Researcher: How does a small helical binder cover a strand surface where greasy side chains lie among charged ones? That is the problem posed by this site on Sm D2, a small nuclear ribonucleoprotein of the spliceosome.

The target is: MEEDNEEEEFNTEPLFVLMMSVKNNTQVLINCQNNKKLLGRVRAFDRNCNMVLENVREIWTEPVNKDRFISKMFLRGDSVTIVLRNPK

The starting 89-residue minibinder is: SIVDFFLAQFKVLLEVPDDFEDEREDFERFMRNILDFGVEELKKALKKNPDDEKLREVIEEMERILEAGHSDVEAVVKEFIELLERLKQ

The predicted pose of the binder on its target:
């Protein structure tokens, strides 16, 4: 029986993924509203999905494939469409 | 533990350079949100162990700091780090 209120607070799908990234130092894939994808590790987040990401690969596929590396960035939660665990 | 979880995140807030001027107001709001989030989760932990005097004292001091309304949120983060480190002693 898992009883922790902090786990209940995080049971909404995106916050649970962010929490697990912080706890386990694992990558997440974030789809942003402007056709941008971010692959990185969550270092801190709030309940509105604002977050600090580290070792980020920022990827665009349209109109031209581009990527770049960002060592640390702040991401506004209102830019986030989907947060996914990196399947590997 | 919940203390380690928030301590790590508070320390991250201090690693961001001051040259985030275009996003500074949003970042400062983010810092305040995390500080509030930490206090609320510590209060939940106190409810599960209400005899923890050390935790109670830390939460009370955190609340006093937040009520004082410091304009320098980075200073508040540093104080919260010190308070959480006392709990680990």
């Amino acid at each position: 029986m898992e009883e922790d209120n902090e786990e209940e607070e995080f049971n909404t799908e995106p916050l649970f993924v962010l929490m697990m990234s912080v706890k386990n130092n694992t990558q997440v894939l974030i789809n942003c509203q402007n056709n941008k994808k971010l692959l990185g590790r969550v270092r801190a987040f709030d309940r509105n999905c604002n977050m600090v990401l580290e070792n980020v690969r920022e990827i665009w596929t349209e109109p031209v494939n581009k990527d770049r590396f960002i060592s640390k960035m702040f991401l506004r939660g209102d830019s986030v469409t989907i947060v996914l665990r990196n399947p590997k | 533990s919940i203390v380690d979880f928030f301590l790590a995140q508070f320390k991250v807030l201090l690693e961001v350079p001051d040259d985030f001027e275009d996003e500074r107001e949003d970042f400062e709001r983010f810092m305040r949100n995390i500080l509030d989030f930490g206090v609320e989760e510590l209060k939940k932990a106190l409810k599960k162990n209400p005899d923890d005097e050390k935790l109670r004292e830390v939460i009370e001091e955190m609340e006093r700091i937040l009520e004082a309304g410091h304009s320098d949120v980075e200073a508040v983060v540093k104080e919260f780090i010190e308070l959480l480190e006392r709990l680990k002693q």

Modeller: Every structure and binding effect here is a computed estimate, not a measurement. The binder's first helix lies against target M19, V22 and R43, its second runs across target A44 to V52, and the loop between them approaches target K72 and F74. Each mutant alters the binder and is compared with the working design, the best so far.

Researcher: Tell me whether F5V/F30H gains or loses predicted affinity.

Modeller: It loses predicted affinity. Binder F5, in the first helix, covers target M19, V22 and F45, whereas valine touches only K23. In the second helix, H30 hydrogen-bonds to target D46 but gives up F30's contacts with A44, M51 and V52. Lost nonpolar packing at either position could explain it.

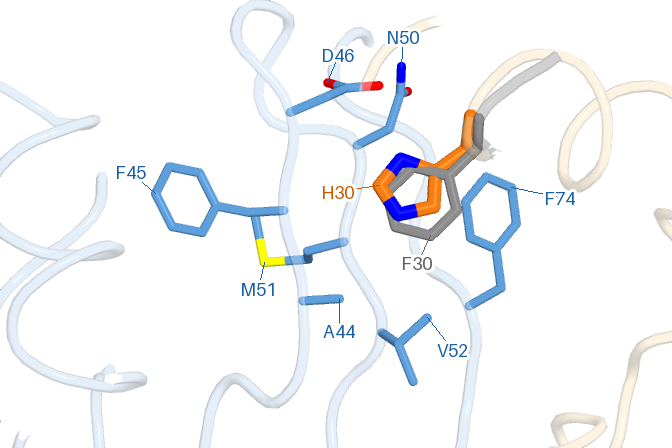
F30H near target F45, D46 and V52, with the old side chain gray, the new one orange and target residues blue. These views use one predicted model apiece and draw its polar contacts as dashes; some don't hold up in repeat predictions, and the text doesn't count them.

Researcher: Does E23D/K44R compromise modelled binding?

Modeller: No, it is predicted to roughly match the working design, which stays. Both mutations conserve charge. Loop residue 23 still touches target F74, and R44, in the second helix, keeps the salt bridge to target E9, though it nears the like-charged R47.

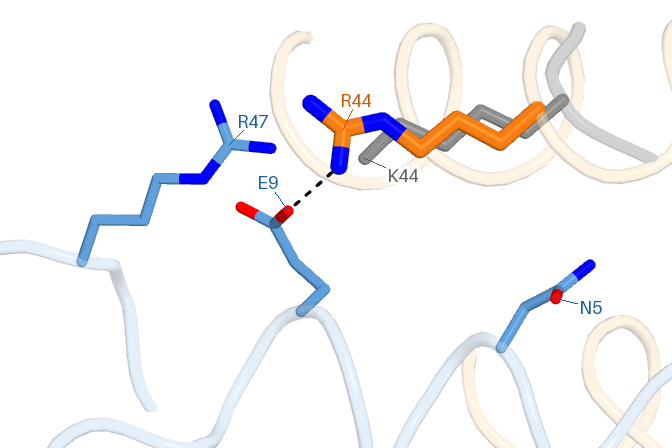
K44R with target N5, E9 and R47.

Researcher: True or false: F5Y/F30W would boost predicted affinity.

Modeller: False; predicted affinity falls sharply. The model finds no reliable placement, so the new contacts are unknown. Both phenylalanines meet nonpolar target surface, where an added hydroxyl or a larger ring may fit badly.

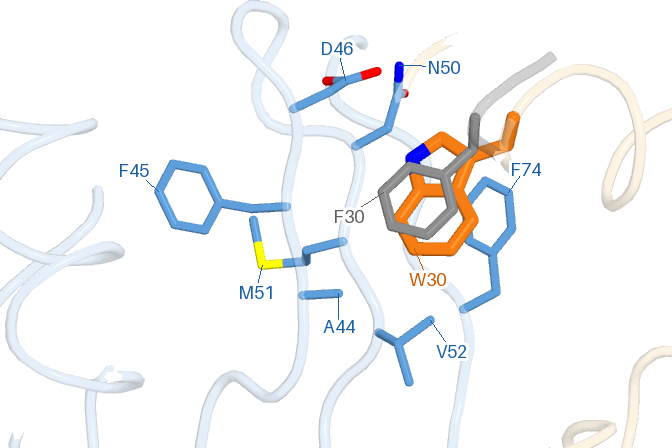
F30W with target F45, M51, V52 and F74.

Researcher: Does F5W/Q9V gain or lose in the model?

Modeller: It loses heavily, with no trustworthy docking. Binder Q9, in the first helix, normally touches target V22 and A44 and hydrogen-bonds to the F45 backbone. Valine's side chain cannot make that bond, and tryptophan may crowd position 5.

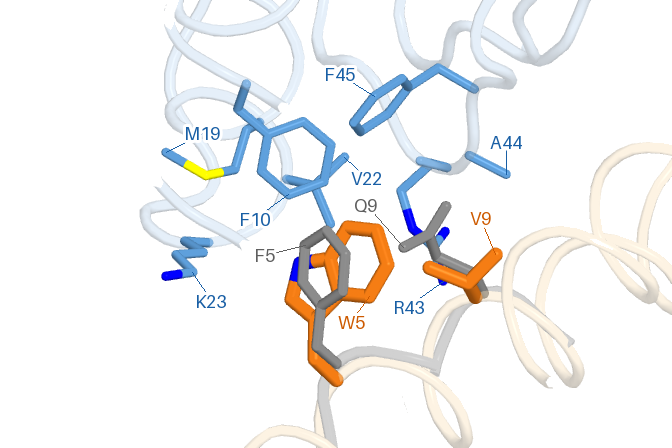
F5W/Q9V laid onto the earlier design's pose, near target M19, V22 and F45.

Researcher: Is Q9S/F30Y expected to compromise binding?

Modeller: Yes, severely, and the predicted arrangement is again uncertain. Serine may be too short to reach the target's F45 backbone, while tyrosine could bury a hydroxyl where F30 sits. I cannot separate their effects.

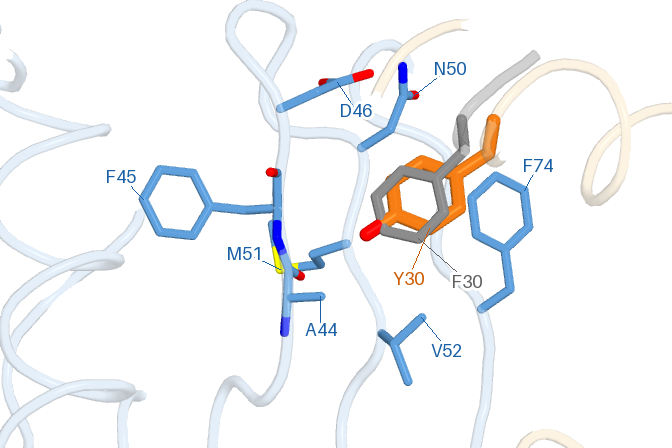
F30Y with target F45, M51, V52 and F74.

Researcher: True or false: E41V/K44R raises computed affinity.

Modeller: False; computed affinity stays about level. In the second helix, V41 replaces a like-charge encounter with target E9 by simple contact. R44 keeps its bridge to that glutamate, and binder E40 gains one to target R47. The contacts don't explain why this brings no benefit.

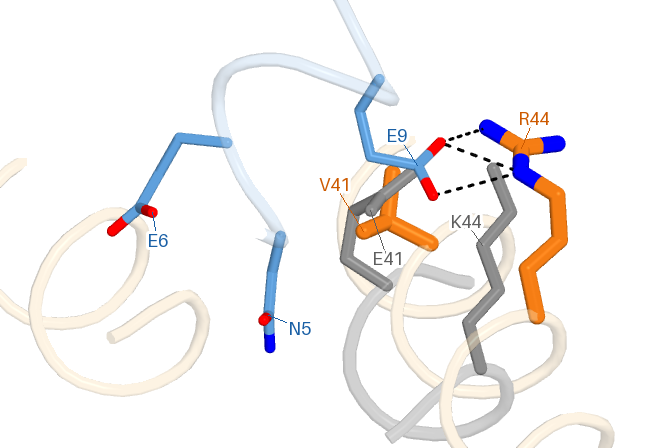
E41V/K44R with target N5, E6 and E9.

Researcher: Tell me which way Q9Y/E15K moves predicted affinity.

Modeller: Predicted affinity drops a long way. Y9 still hydrogen-bonds to the target's F45 backbone, but binder F5 loses contact with that residue. In the loop, reversing E15's charge removes its salt bridge to target K72. Crowding, charge repulsion or both may be responsible.

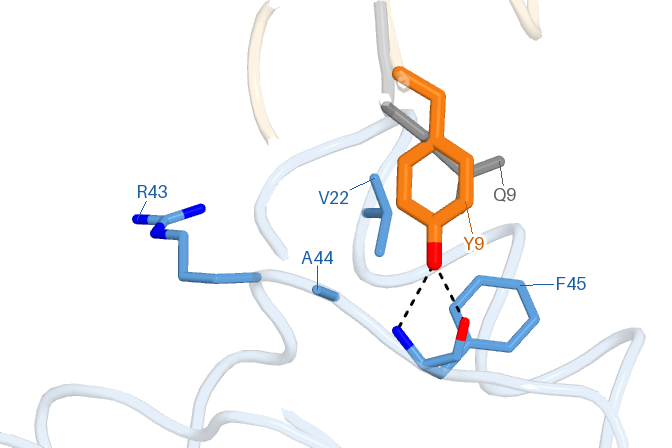
Q9Y near target V22, A44 and F45, with the old binder laid onto the new pose.

Researcher: Does E15S/E41V compromise the modelled interaction?

Modeller: No, the prediction is about the same. S15 trades the salt bridge with target K72 for a hydrogen bond, V41 touches target E9, and binder E40 pairs with target R47. A negative charge at 15 seems dispensable here.

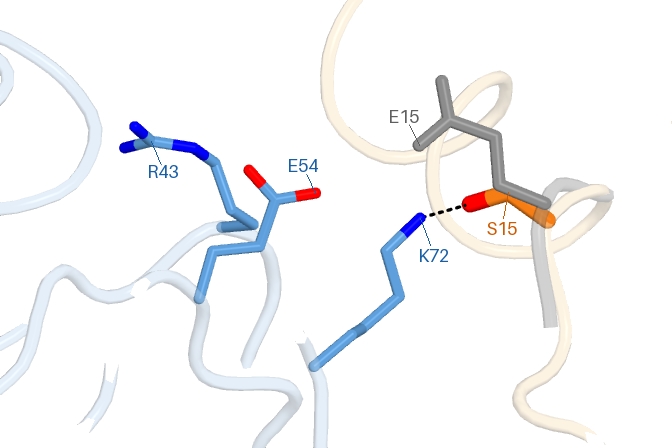
E15S with target R43, E54 and K72.

Researcher: True or false: V12I/F30W should boost affinity in the model.

Modeller: False; expected affinity falls steeply, and no placement is dependable. Binder V12, in the first helix, rests against target R43 and V52, and F30 also touches V52. Enlarging both may overfill that space. F30W recurs in heavy losses, but never alone.

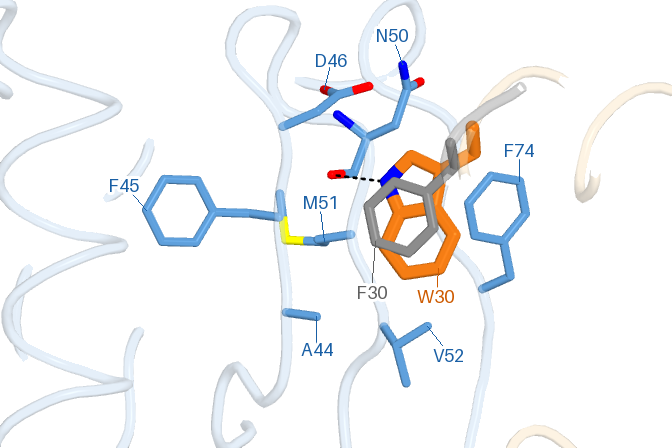
F30W with target A44, F45, V52 and F74.

Researcher: Does V16P/D26A gain or lose predicted affinity?

Modeller: It gains predicted affinity and becomes the working design. Loop residue 16 only grazes target K72, before and after. A26, in the second helix, keeps contact with target F74 but loses the R76 salt bridge. Binder P17 now meets target M73 and F74, and E15 swaps its K72 salt bridge for a backbone hydrogen bond. Proline may settle the loop, though alanine's preference for helices could also help.

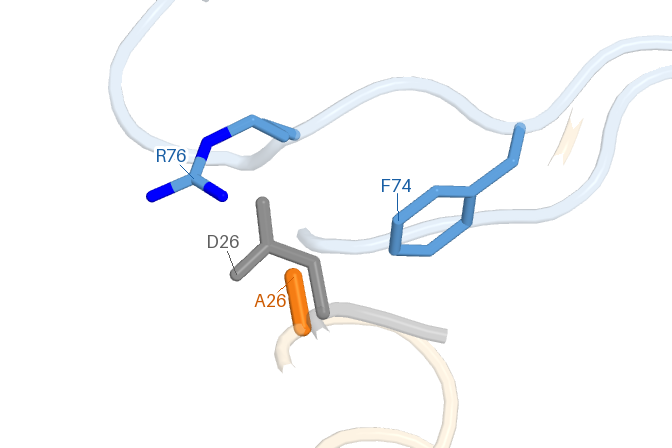
D26A with target F74 and R76.

Researcher: Does F27W/F37N compromise predicted binding relative to that design?

Modeller: No, it comes out about even, so it is not kept. Both sit in the second helix. W27 reaches target V52 as well as F74, while N37 leaves target F45 and only brushes R47. A gain may offset a loss, or neither may matter much.

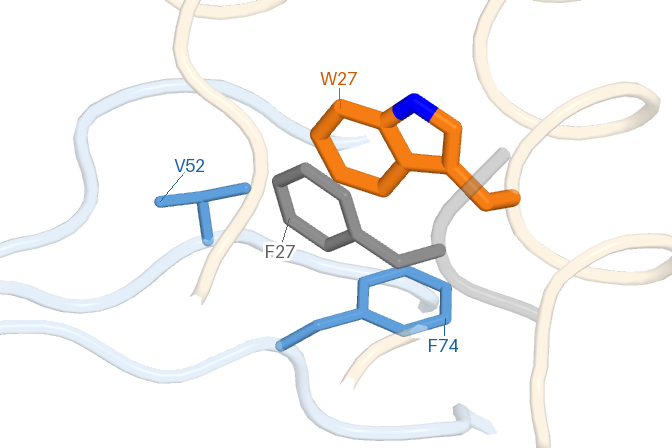
F27W with target V52 and F74.

Researcher: True or false: E15L/F30L improves computed affinity.

Modeller: False; computed affinity is far lower. L15 retains the backbone hydrogen bond to target K72. L30 misses target A44 and V52, and binder V12 loses A44 too. That points toward position 30, where leucine may fill the space less well than a flat ring, though neither mutation is isolated.

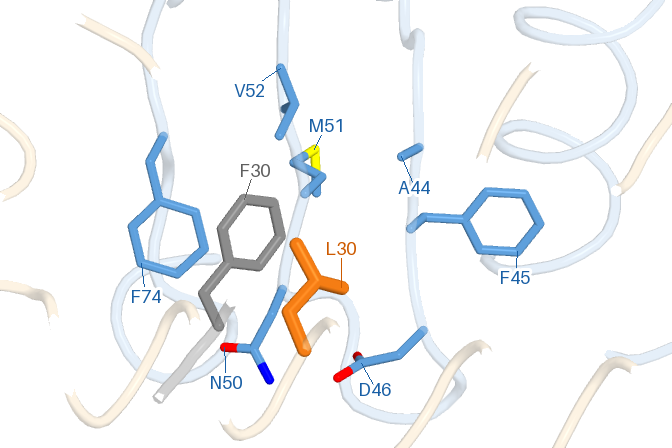
F30L with target A44, F45, V52 and F74.

Researcher: Tell me whether F5S/F37I is expected to gain or lose.

Modeller: It is predicted to lose affinity. S5 has no lasting hold on the target patch F5 covered, and binder Q9 loses its hydrogen bond to target F45. I37 touches target D46 and R47 but no longer F45. Stripping contacts from around that ring is a plausible cause.

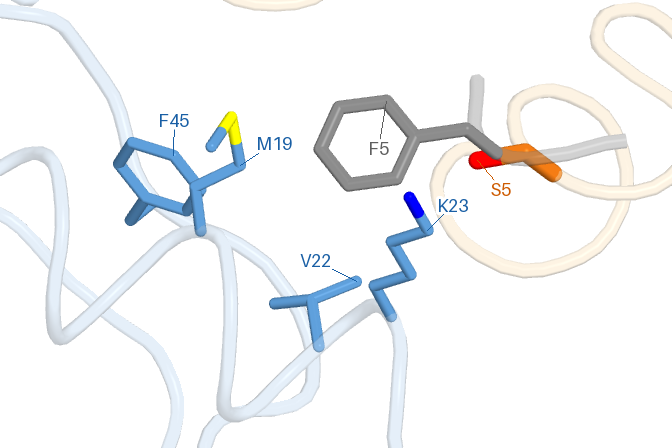
F5S with target M19, V22, K23 and F45.

Researcher: Would F5Y/I34G compromise binding in the model?

Modeller: Yes, predicted binding is much weaker. Y5 keeps only target V22. Glycine at 34, in the second helix, abandons isoleucine's contacts with target F45 and D46 and may loosen the helix. Binder F37 also comes off target F45.

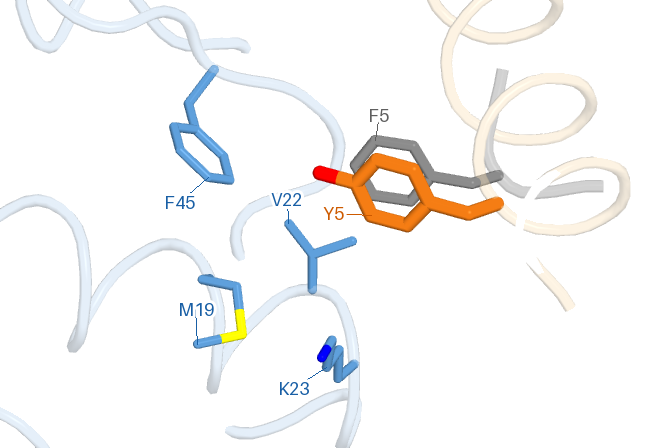
F5Y with target M19, V22, K23 and F45.

Researcher: True or false: E23D/F37M would boost predicted affinity.

Modeller: True, predicted affinity rises, and this becomes the working design. D23 leaves target F74 but keeps the R76 salt bridge that E23 makes at this stage. M37 adds target F10 and D46 to F45 and R47, perhaps because a flexible chain follows the surface better. E23D also appeared in an earlier, level mutant, but the background differed, so credit remains uncertain.

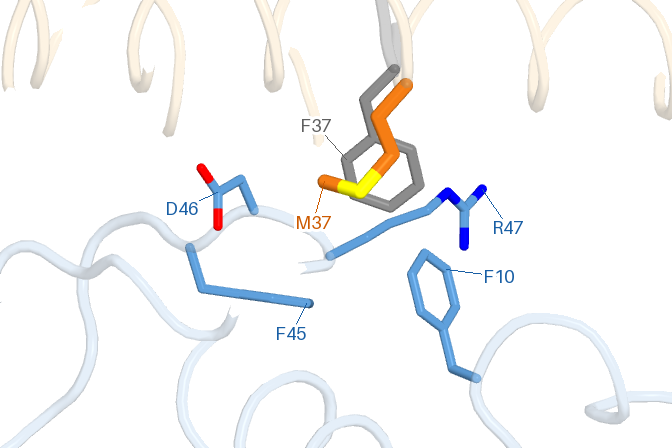
F37M with target F10, F45, D46 and R47.

Researcher: Does F5L/Q9M gain or lose modelled affinity?

Modeller: Neither; modelled affinity hardly moves. L5 holds target M19 and V22 but loses F45. M9 lies against target A44 and F45 without glutamine's hydrogen bond. Together they seem to keep the patch adequately covered.

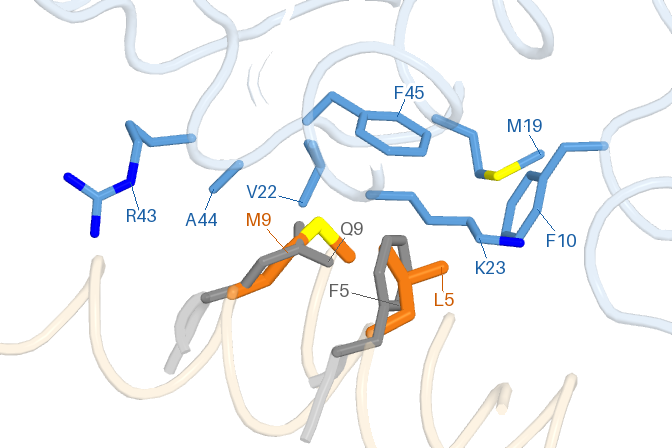
F5L/Q9M with target M19, V22, A44 and F45.

Researcher: Is E15M/M37A predicted to compromise binding?

Modeller: No, it roughly matches the working design in the model. M15 keeps the backbone bond to target K72. A37 loses methionine's contacts, and binder E40 and E41 lose their bridges to target R47. The contacts don't explain this tolerance, which cautions against crediting M37 alone for the earlier gain.

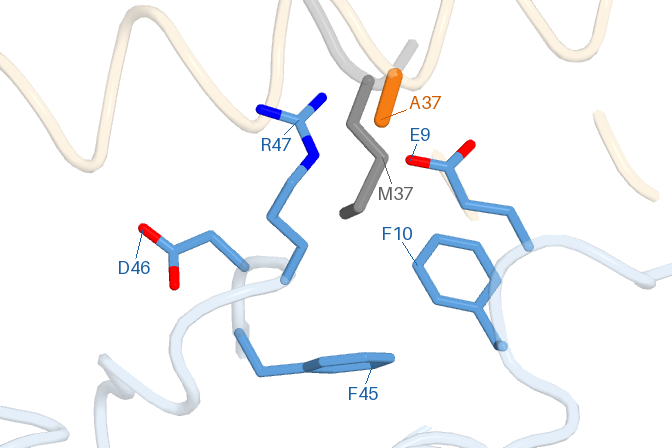
M37A with target F10, F45, D46 and R47.

Researcher: True or false: Q9K/E40Q increases expected affinity.

Modeller: False; expected affinity drops substantially. K9 keeps the hydrogen bond to target F45 but leaves V22, and binder F5 slips off target M19 and F45. Q40, in the second helix, loses the bridge to target R47, as does binder E41. Those bridges just looked expendable, so I suspect lysine's charge beside nonpolar surface.

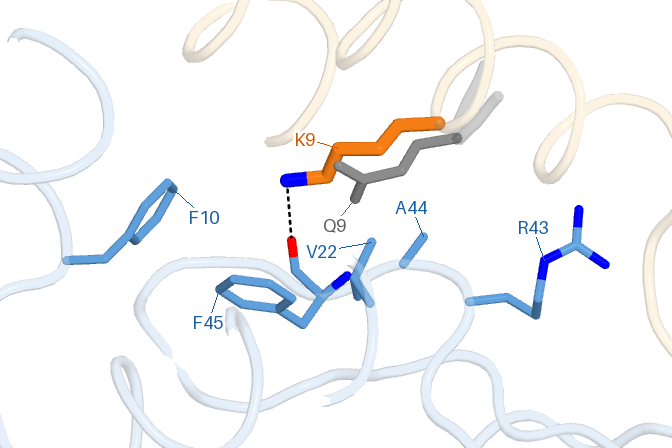
Q9K with target V22, R43, A44 and F45.

Researcher: Tell me whether Q9M/D18E gains or loses predicted affinity.

Modeller: Neither; predicted affinity is essentially unchanged. M9 touches target V22, A44 and F45, and loop residue 18 has no persistent target contact in either form. Nonpolar contact apparently can stand in for glutamine's hydrogen bond.

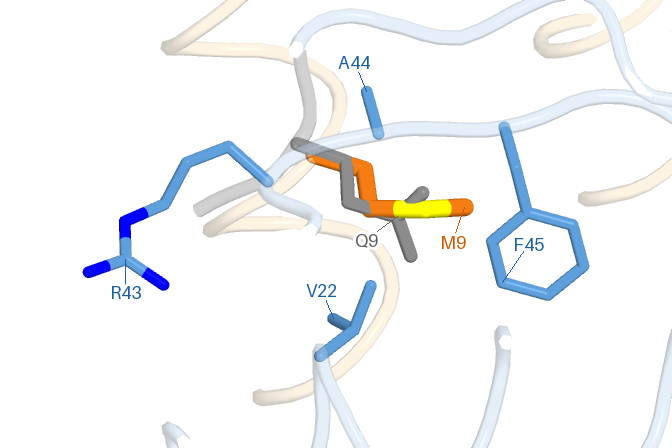
Q9M with target V22, R43, A44 and F45.

Researcher: Which design comes out best overall?

Modeller: The one carrying V16P/E23D/D26A/F37M. It is predicted to bind better than the start, with a confidently modelled interface.

Its sequence is: SIVDFFLAQFKVLLEPPDDFEDDREAFERFMRNILDMGVEELKKALKKNPDDEKLREVIEEMERILEAGHSDVEAVVKEFIELLERLKQ

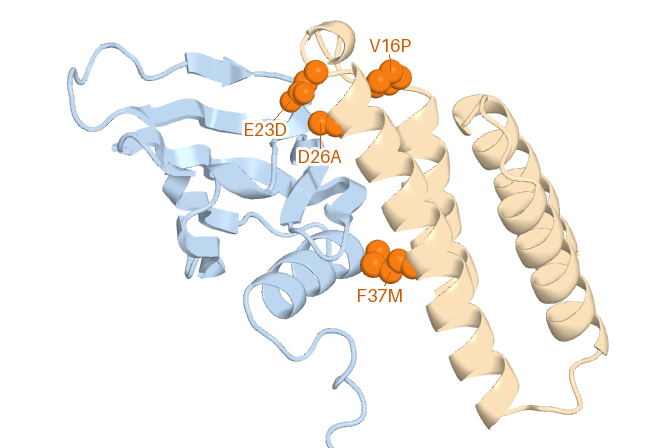
The final complex, with the target pale blue, the binder pale orange and side chains that differ from the start as orange spheres.

Researcher: What does this target want from a binder?

Modeller: The predictions favor close nonpolar cover around target F45 and V52. Keep phenylalanine at binder position 30, since every mutant replacing it fares worse, although each has a second mutation. Position 5 suits phenylalanine, or leucine alongside M9, and position 9 suits glutamine or methionine. Retain V12 and I34 beside them.

Near target F74, the predictions favor P16 with A26, and the further gain comes from D23 with M37. Positions 15, 37, 41 and 44 tolerate some variety, and individual salt bridges seem less important than central fit. Avoid small residues or larger aromatics at 5, lysine or tyrosine at 9, and glycine at 34, remembering that each warning rests on paired mutations.